# Fitting a minibinder to a PRC-barrel protein

Let's begin with a leucine. It sits on a loop of our target, a PRC-barrel domain-containing protein, just ahead of a serine, an asparagine and a glycine, so that a greasy side chain lies right beside a run of polar groups.

Here is the target: MMTATFGRELIGLSVVDTRGDILGTVADLMLDLSNGSVGTMVIELGDGLDADLLPWPSEAGLMLLPTEEIDRVGAQIVLNR

And here is the 69-residue starting binder: SPPPPRRYVFEVQGPLDGYDVTMTIRVEVTEDGVDVDIEVEIEDPDEETRRRVERIAERVRRALRRLFQ

Backbone model:
């Protein structure tokens, strides 16, 4: 089992949907060394948001965002939807 | 003048085929594109493991180029 270590430059970037609404901030990027996949970005949801109302799985207050949901990584993480 | 490049550094460490592997990944995003540099630390790997590490590194590079494009 391999443990991914993410870059500190991503931590805390806002994650926004296509409407510009902020969903949360980046907590981690998961990289699987055994197969070379970069499939999941871990998001700390913003205050007042309910993970159960979002379409992605969550665990322990964190949302597991598939990286294919991401449109652009820049000053913010911009989603496709 | 062009905007400053964005740079990201990732470090992944774990066992692979009985070896301790450390992969240091540097991503630089400029107006010209995404450059991914991967440095692998592994002590005296056998040929099969070395080829596997090279394939994994290439997959990581492709995935990160897609993510940061």
């Amino acid at each position: 089992m391999m443990t991914a270590t993410f870059g500190r430059e991503l931590i805390g970037l806002s994650v926004v949907d296509t409407r510009g609404d902020i969903l949360g901030t980046v907590a981690d990027l998961m990289l699987d060394l055994s197969n070379g996949s970069v499939g999941t970005m871990v998001i700390e949801l913003g205050d007042g948001l309910d993970a159960d109302l979002l379409p992605w799985p969550s665990e322990a207050g964190l949302m597991l965002l598939p990286t294919e949901e991401i449109d652009r990584v820049g000053a913010q993480i911009v989603l496709n939807r | 003048s062009p905007p400053p490049p964005r740079r990201y550094v990732f470090e992944v460490q774990g066992p692979l085929d009985g070896y301790d592997v450390t992969m240091t990944i540097r991503v630089e995003v400029t107006e010209d594109g995404v450059d991914v540099d991967i440095e692998v630390e592994i002590e005296d790997p056998d040929e099969e493991t070395r080829r596997r590490v090279e394939r994994i590194a290439e997959r990581v590079r492709r995935a990160l180029r897609r993510l940061f494009q």

Every structure and binding outcome you'll meet was computed rather than measured.

That leucine is target L33. In the starting model, the binder's helix ran past its loop and on to target V38 and V73, while the binder's first strand paired with the backbone at target T5. Each mutant was made from the best design so far, which I'll call the current lead.

## The helix along the leucine loop

We began with I56T, at a helix isoleucine resting against target L33 and S34. Carrying it, the modelled complex appeared less stable than the starting one. Threonine kept only L33, and binder V60 lost target L31. Probably the smaller, more polar side chain covered the loop less well.

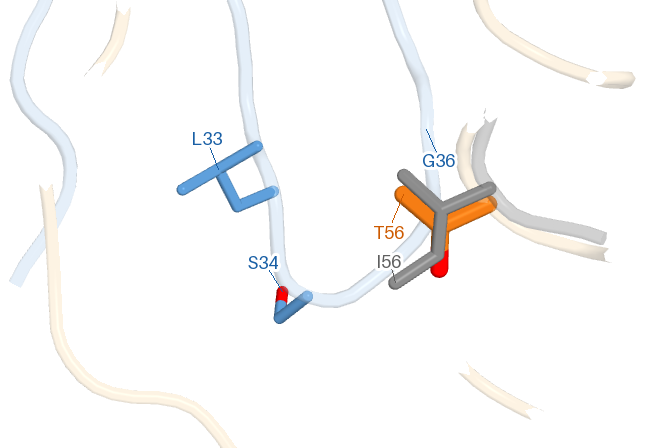
I56T beside target L33, S34 and G36, with the old side chain gray, the new one orange and the target's residues blue. Each close-up shows one of several predicted models, with close polar atoms joined by dashes; some don't hold up in repeat predictions, and the text doesn't count them.

R59N replaced a helix arginine that hydrogen-bonded to the backbone of target N35 and lay against G36. In the prediction, the change seemed to help, and this mutant became the current lead. Asparagine kept both interactions. Binder I56 reached target N35 and binder V60 made a backbone hydrogen bond with target G36, although binder M23 lost target L33. A shorter side chain may have let the helix settle closer.

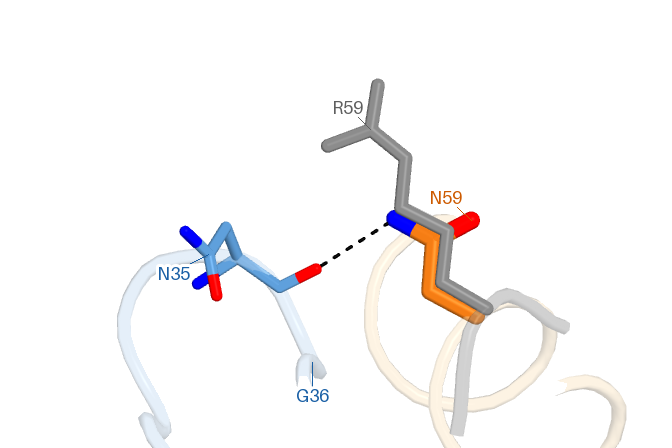
R59N with target N35 and G36.

Now consider A63L, at a helix alanine nestled against target V38. Predicted binding fell sharply. Leucine merely grazed target L31, S37 and T67, and despite new contacts elsewhere, the binder's strands lost packing against target L29, L31 and L33. There was probably too little room for it.

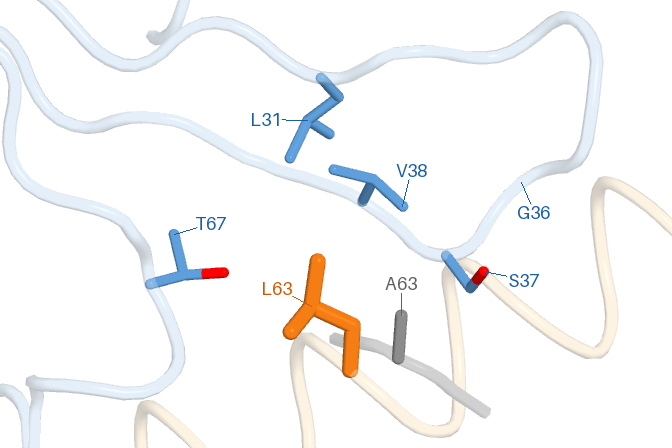
A63L among target L31, G36, S37, V38 and T67.

## The strands and the end of the helix

Y8L changed a first-strand tyrosine lying across target E9 and L10. With it in place, the binder was predicted to fall far short of the current lead. Leucine only brushed target I11, and the backbone bond from binder V60 to target G36 disappeared. The broad ring may have helped seat the whole binder.

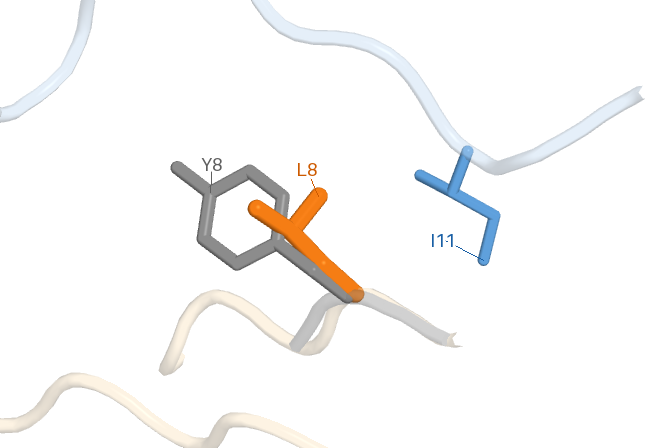
Y8L near target I11, with the old binder laid onto the new pose.

N59Q/F68I altered the asparagine at target N35 and G36, along with a helix phenylalanine touching target L10 and V73. Carrying both edits, the computed complex appeared far less stable. The binder could not be placed reliably, so contacts cannot tell us which edit mattered.

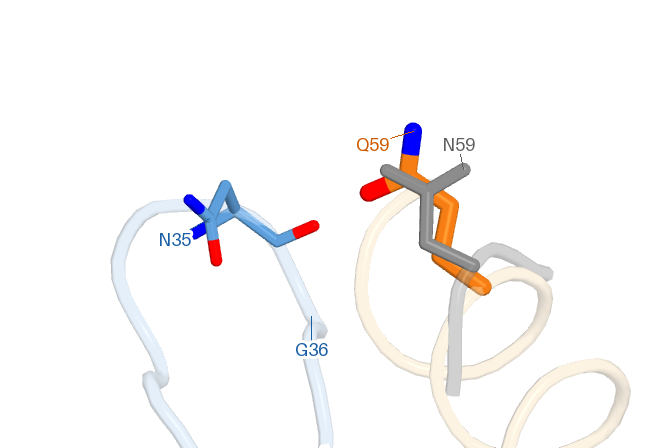
N59Q with target N35 and G36.

V9T/T24I changed a first-strand valine that skimmed target T5, F6 and G7, and a second-strand threonine with no lasting target contact. The pair seemed to help predicted binding, and we carried both forward. The backbone of binder T9 hydrogen-bonded to target E9, binder I24 stayed off the interface, and binder V21 lost target L33. Both new residues suit strands and may have adjusted the sheet, but neither can take the credit alone.

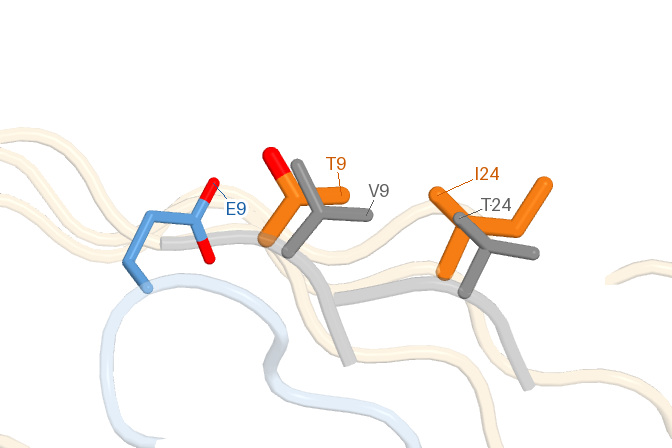
V9T/T24I with target E9.

## The strand edge and the loop

In E11V/I56T, the first-strand glutamate had paired backbones with target F6, and the isoleucine had covered target L33, S34 and N35. This mutant tended to worsen predicted binding. Binder V11 paired with target T5 instead, while T56 hydrogen-bonded to the backbone of target L33 and packed against that residue alone. The bond may not have repaid the lost coverage.

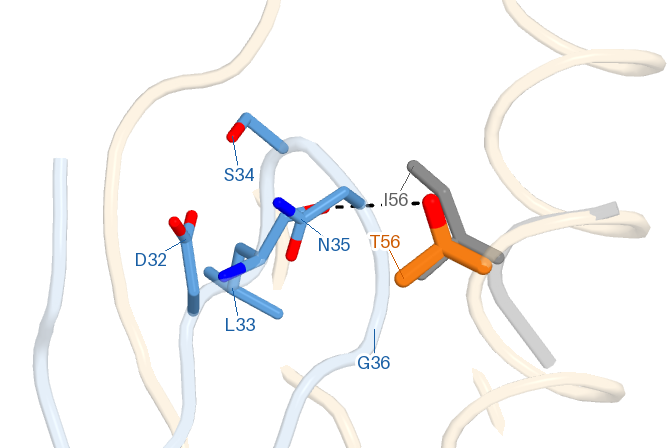
I56T with target D32, L33, S34, N35 and G36.

V12A/I56T combined the same helix edit with a trim to a first-strand valine touching target T5 and L31. With these in place, the modelled binder underperformed the current lead. Alanine kept only L31, and threonine again held only target L33. Both edits removed nonpolar surface, so either could have contributed.

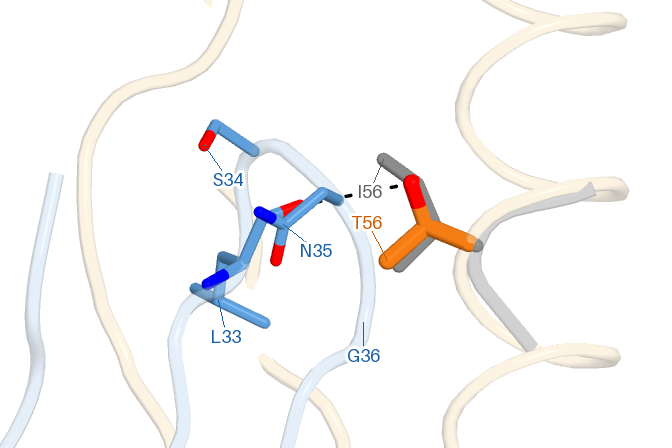
I56T beside target L33, S34, N35 and G36.

Then came I56T alone, again replacing the isoleucine spanning target L33 to N35. The predicted complex appeared less stable than the current lead's. Packing at this position shrank to L33, which suggests that this edit could account for some of the loss in the previous two mutants.

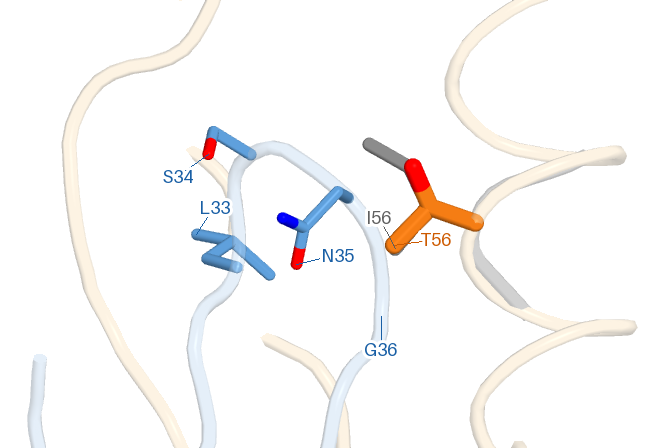
I56T against target L33, S34, N35 and G36.

## The hydrophobic patch under the helix

E11V/V60A/L64F changed the strand residue paired with target F6, a helix valine touching target L31 and G36, and a helix leucine on target V38. The combination seemed to help in the prediction and became the current lead. Binder F64 spread over target L29, L31 and V38, A60 kept only its packing on target G36, and V11 paired with target T5. Shrinking one helix residue may have made room for a ring one turn away, although no mutant isolated these edits.

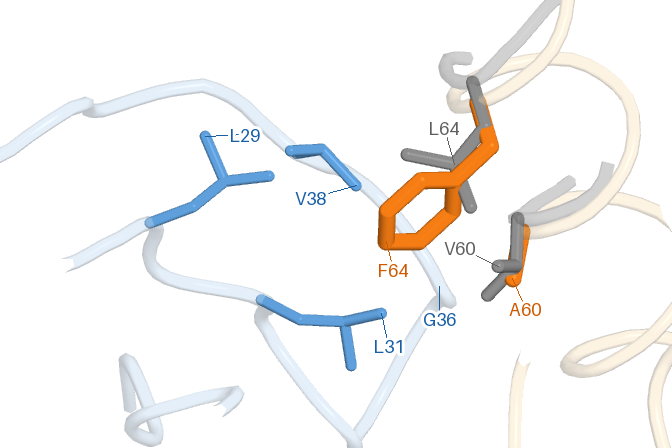
V60A/L64F with target L29, L31, G36 and V38.

## Polar groups around the rim

Consider Q13E, at a first-strand glutamine that just brushed target T3. It left predicted binding about where it was. Glutamate made the same glancing contact, so its charge probably stayed in solvent. We kept the current lead.

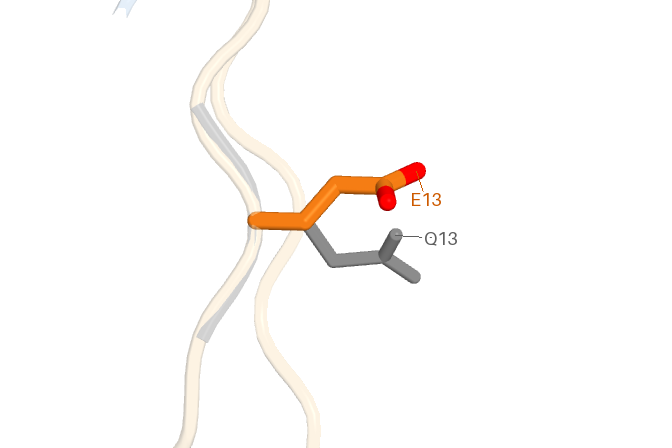
Q13E, with no target residue close enough to draw.

I56T/A63N changed the isoleucine on the target's L33 loop and the alanine on target V38. With both in place, the modelled binder roughly matched the current lead, without replacing it. Threonine now hydrogen-bonded to the backbone of target L33 and S34 and packed against L33 and N35. Asparagine kept V38 and bonded to the backbone of target G36. These bonds may have offset the loss of isoleucine's bulk.

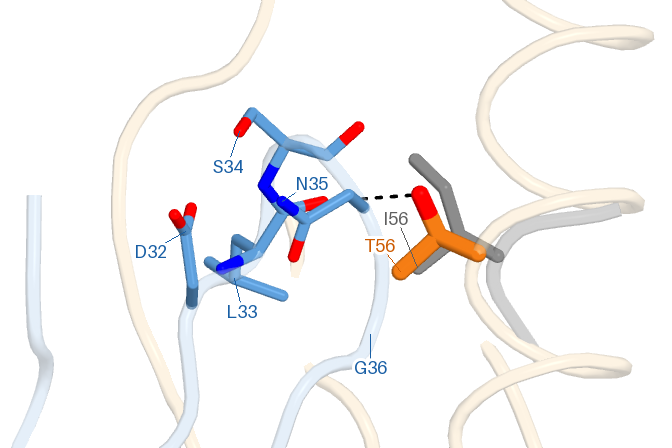
I56T among target D32, L33, S34, N35 and G36.

Q13E/I56T revisited the glutamine near target T3 and the isoleucine on the loop. Carrying these edits, the computed complex appeared about as stable as that of the current lead, which we retained. Threonine again bonded to target L33 and S34. Since Q13E alone had been neutral, I56T apparently cost little here, perhaps thanks to the added bond to S34.

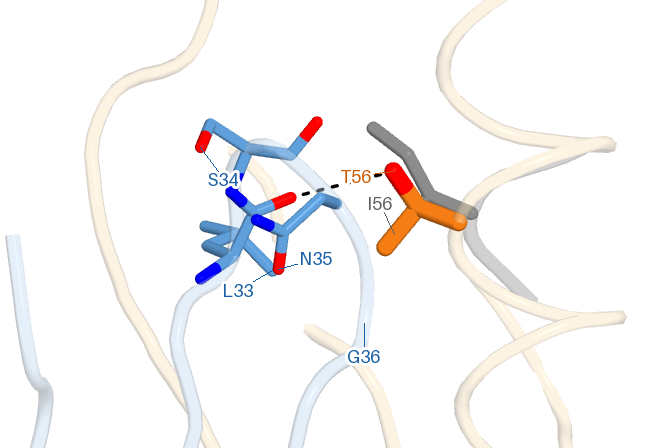
I56T with target L33, S34, N35 and G36.

I56T/R62E paired that loop-facing edit with a charge reversal at a helix arginine that had no regular target partner. The change seemed to hurt predicted binding. Threonine made the same bonds, and glutamate found no partner either. Suspicion falls on R62E, but it was never tried alone, and the contacts don't explain the loss.

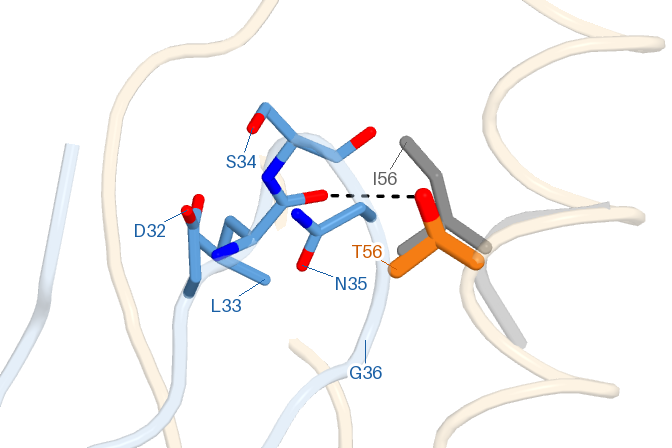
I56T alongside target D32, L33, S34, N35 and G36.

## Where sheet and helix meet the target

Now take F10L/G14Y, in the first strand. The phenylalanine had lain against target T5, G7, L10 and L29, and the glycine had grazed target L33. Predicted binding became far worse, and no dependable bound arrangement emerged. Losing the ring, crowding the loop, or both could have been responsible.

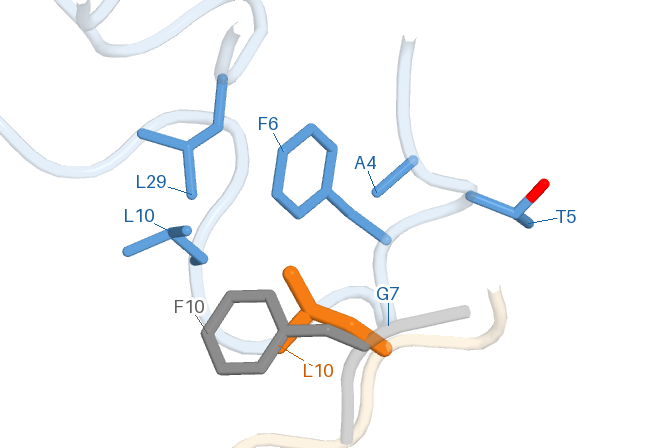
F10L with target A4, T5, F6, G7, L10 and L29.

R7K/M23Y changed a first-strand arginine and a second-strand methionine, in faint contact with target E9 and L33 respectively. With these in place, the binder was predicted to trail the current lead badly. Its position on the target was uncertain, leaving no new contacts to interpret.

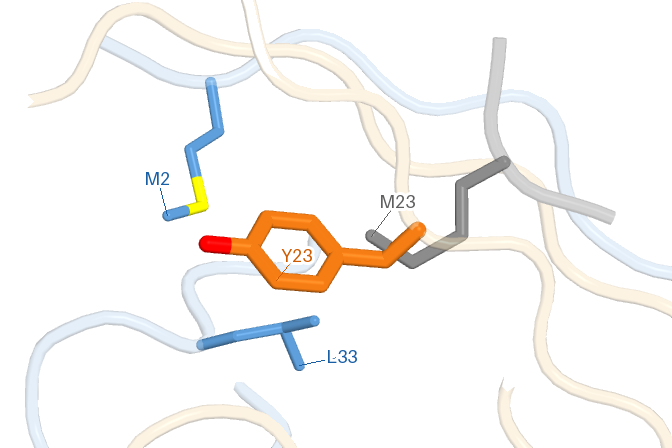
M23Y near target M2 and L33.

M23F changed only that methionine beside target L33. Carrying it, the modelled complex appeared far less stable, again without a trustworthy placement. Both aromatic replacements had now fared poorly, suggesting that a rigid ring did not fit where flexible methionine did.

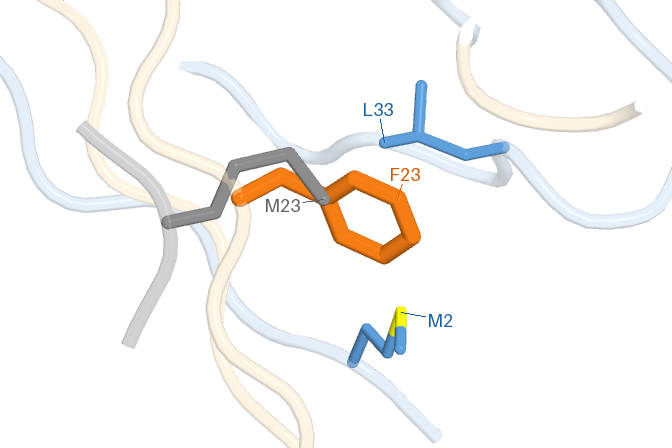
M23F near target M2 and L33.

G14R/F64L replaced the glycine near target L33 and the ring covering target L29, L31 and V38. In the prediction, the change seemed to hurt greatly, and the binder found no convincing seat. Leucine may have left a gap now that binder position 60 was alanine, or position 14 may not have tolerated a large side chain.

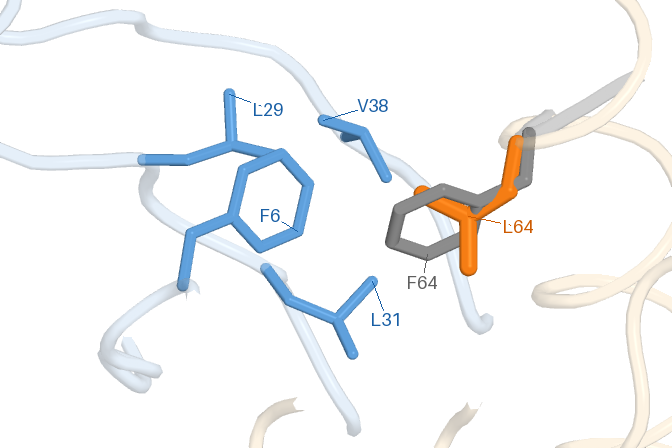
F64L with target F6, L29, L31 and V38.

## The whole interface

The best design was the lead established by E11V/V60A/L64F. Altogether it carried V9T/E11V/T24I/R59N/V60A/L64F, and it was predicted to bind far better than the start, with a confidently modelled interface.

Here is its sequence: SPPPPRRYTFVVQGPLDGYDVTMIIRVEVTEDGVDVDIEVEIEDPDEETRRRVERIAENARRAFRRLFQ

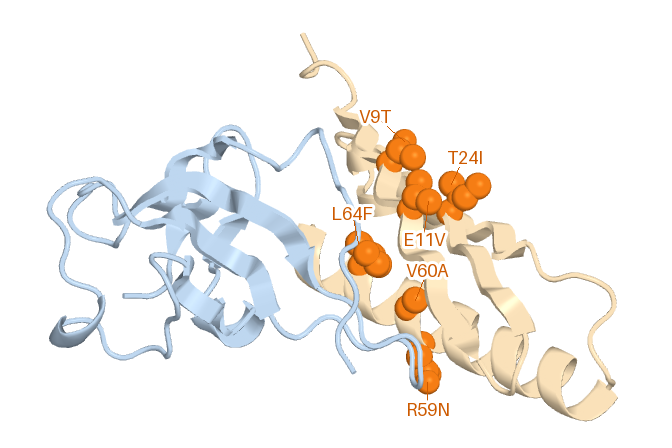
The final complex, with the target pale blue, the binder pale orange and the side chains that differ from the start as orange spheres.

So what does this target want? The predictions favored a binder strand whose backbone, at positions 9 and 11, hydrogen-bonds to target E9 and T5, with aromatic Y8 and F10 over target L10 and nonpolar V12 on target L31. On the binder's helix, they favored large hydrophobic side chains, F64, L67 and F68, across target L29, L31, V38 and V73, with small residues at binder positions 60 and 63. Along the target's L33 loop, they favored a short, polar asparagine at binder position 59 and isoleucine at 56, where mutants with threonine at best drew level.

The predictions argued against leucine at binder positions 8 and 63 and rings at 23. Less certainly, because the edits came in pairs, they discouraged giving up the binder's rings at 10, 64 and 68, enlarging G14, lengthening N59 or reversing the charge at 62.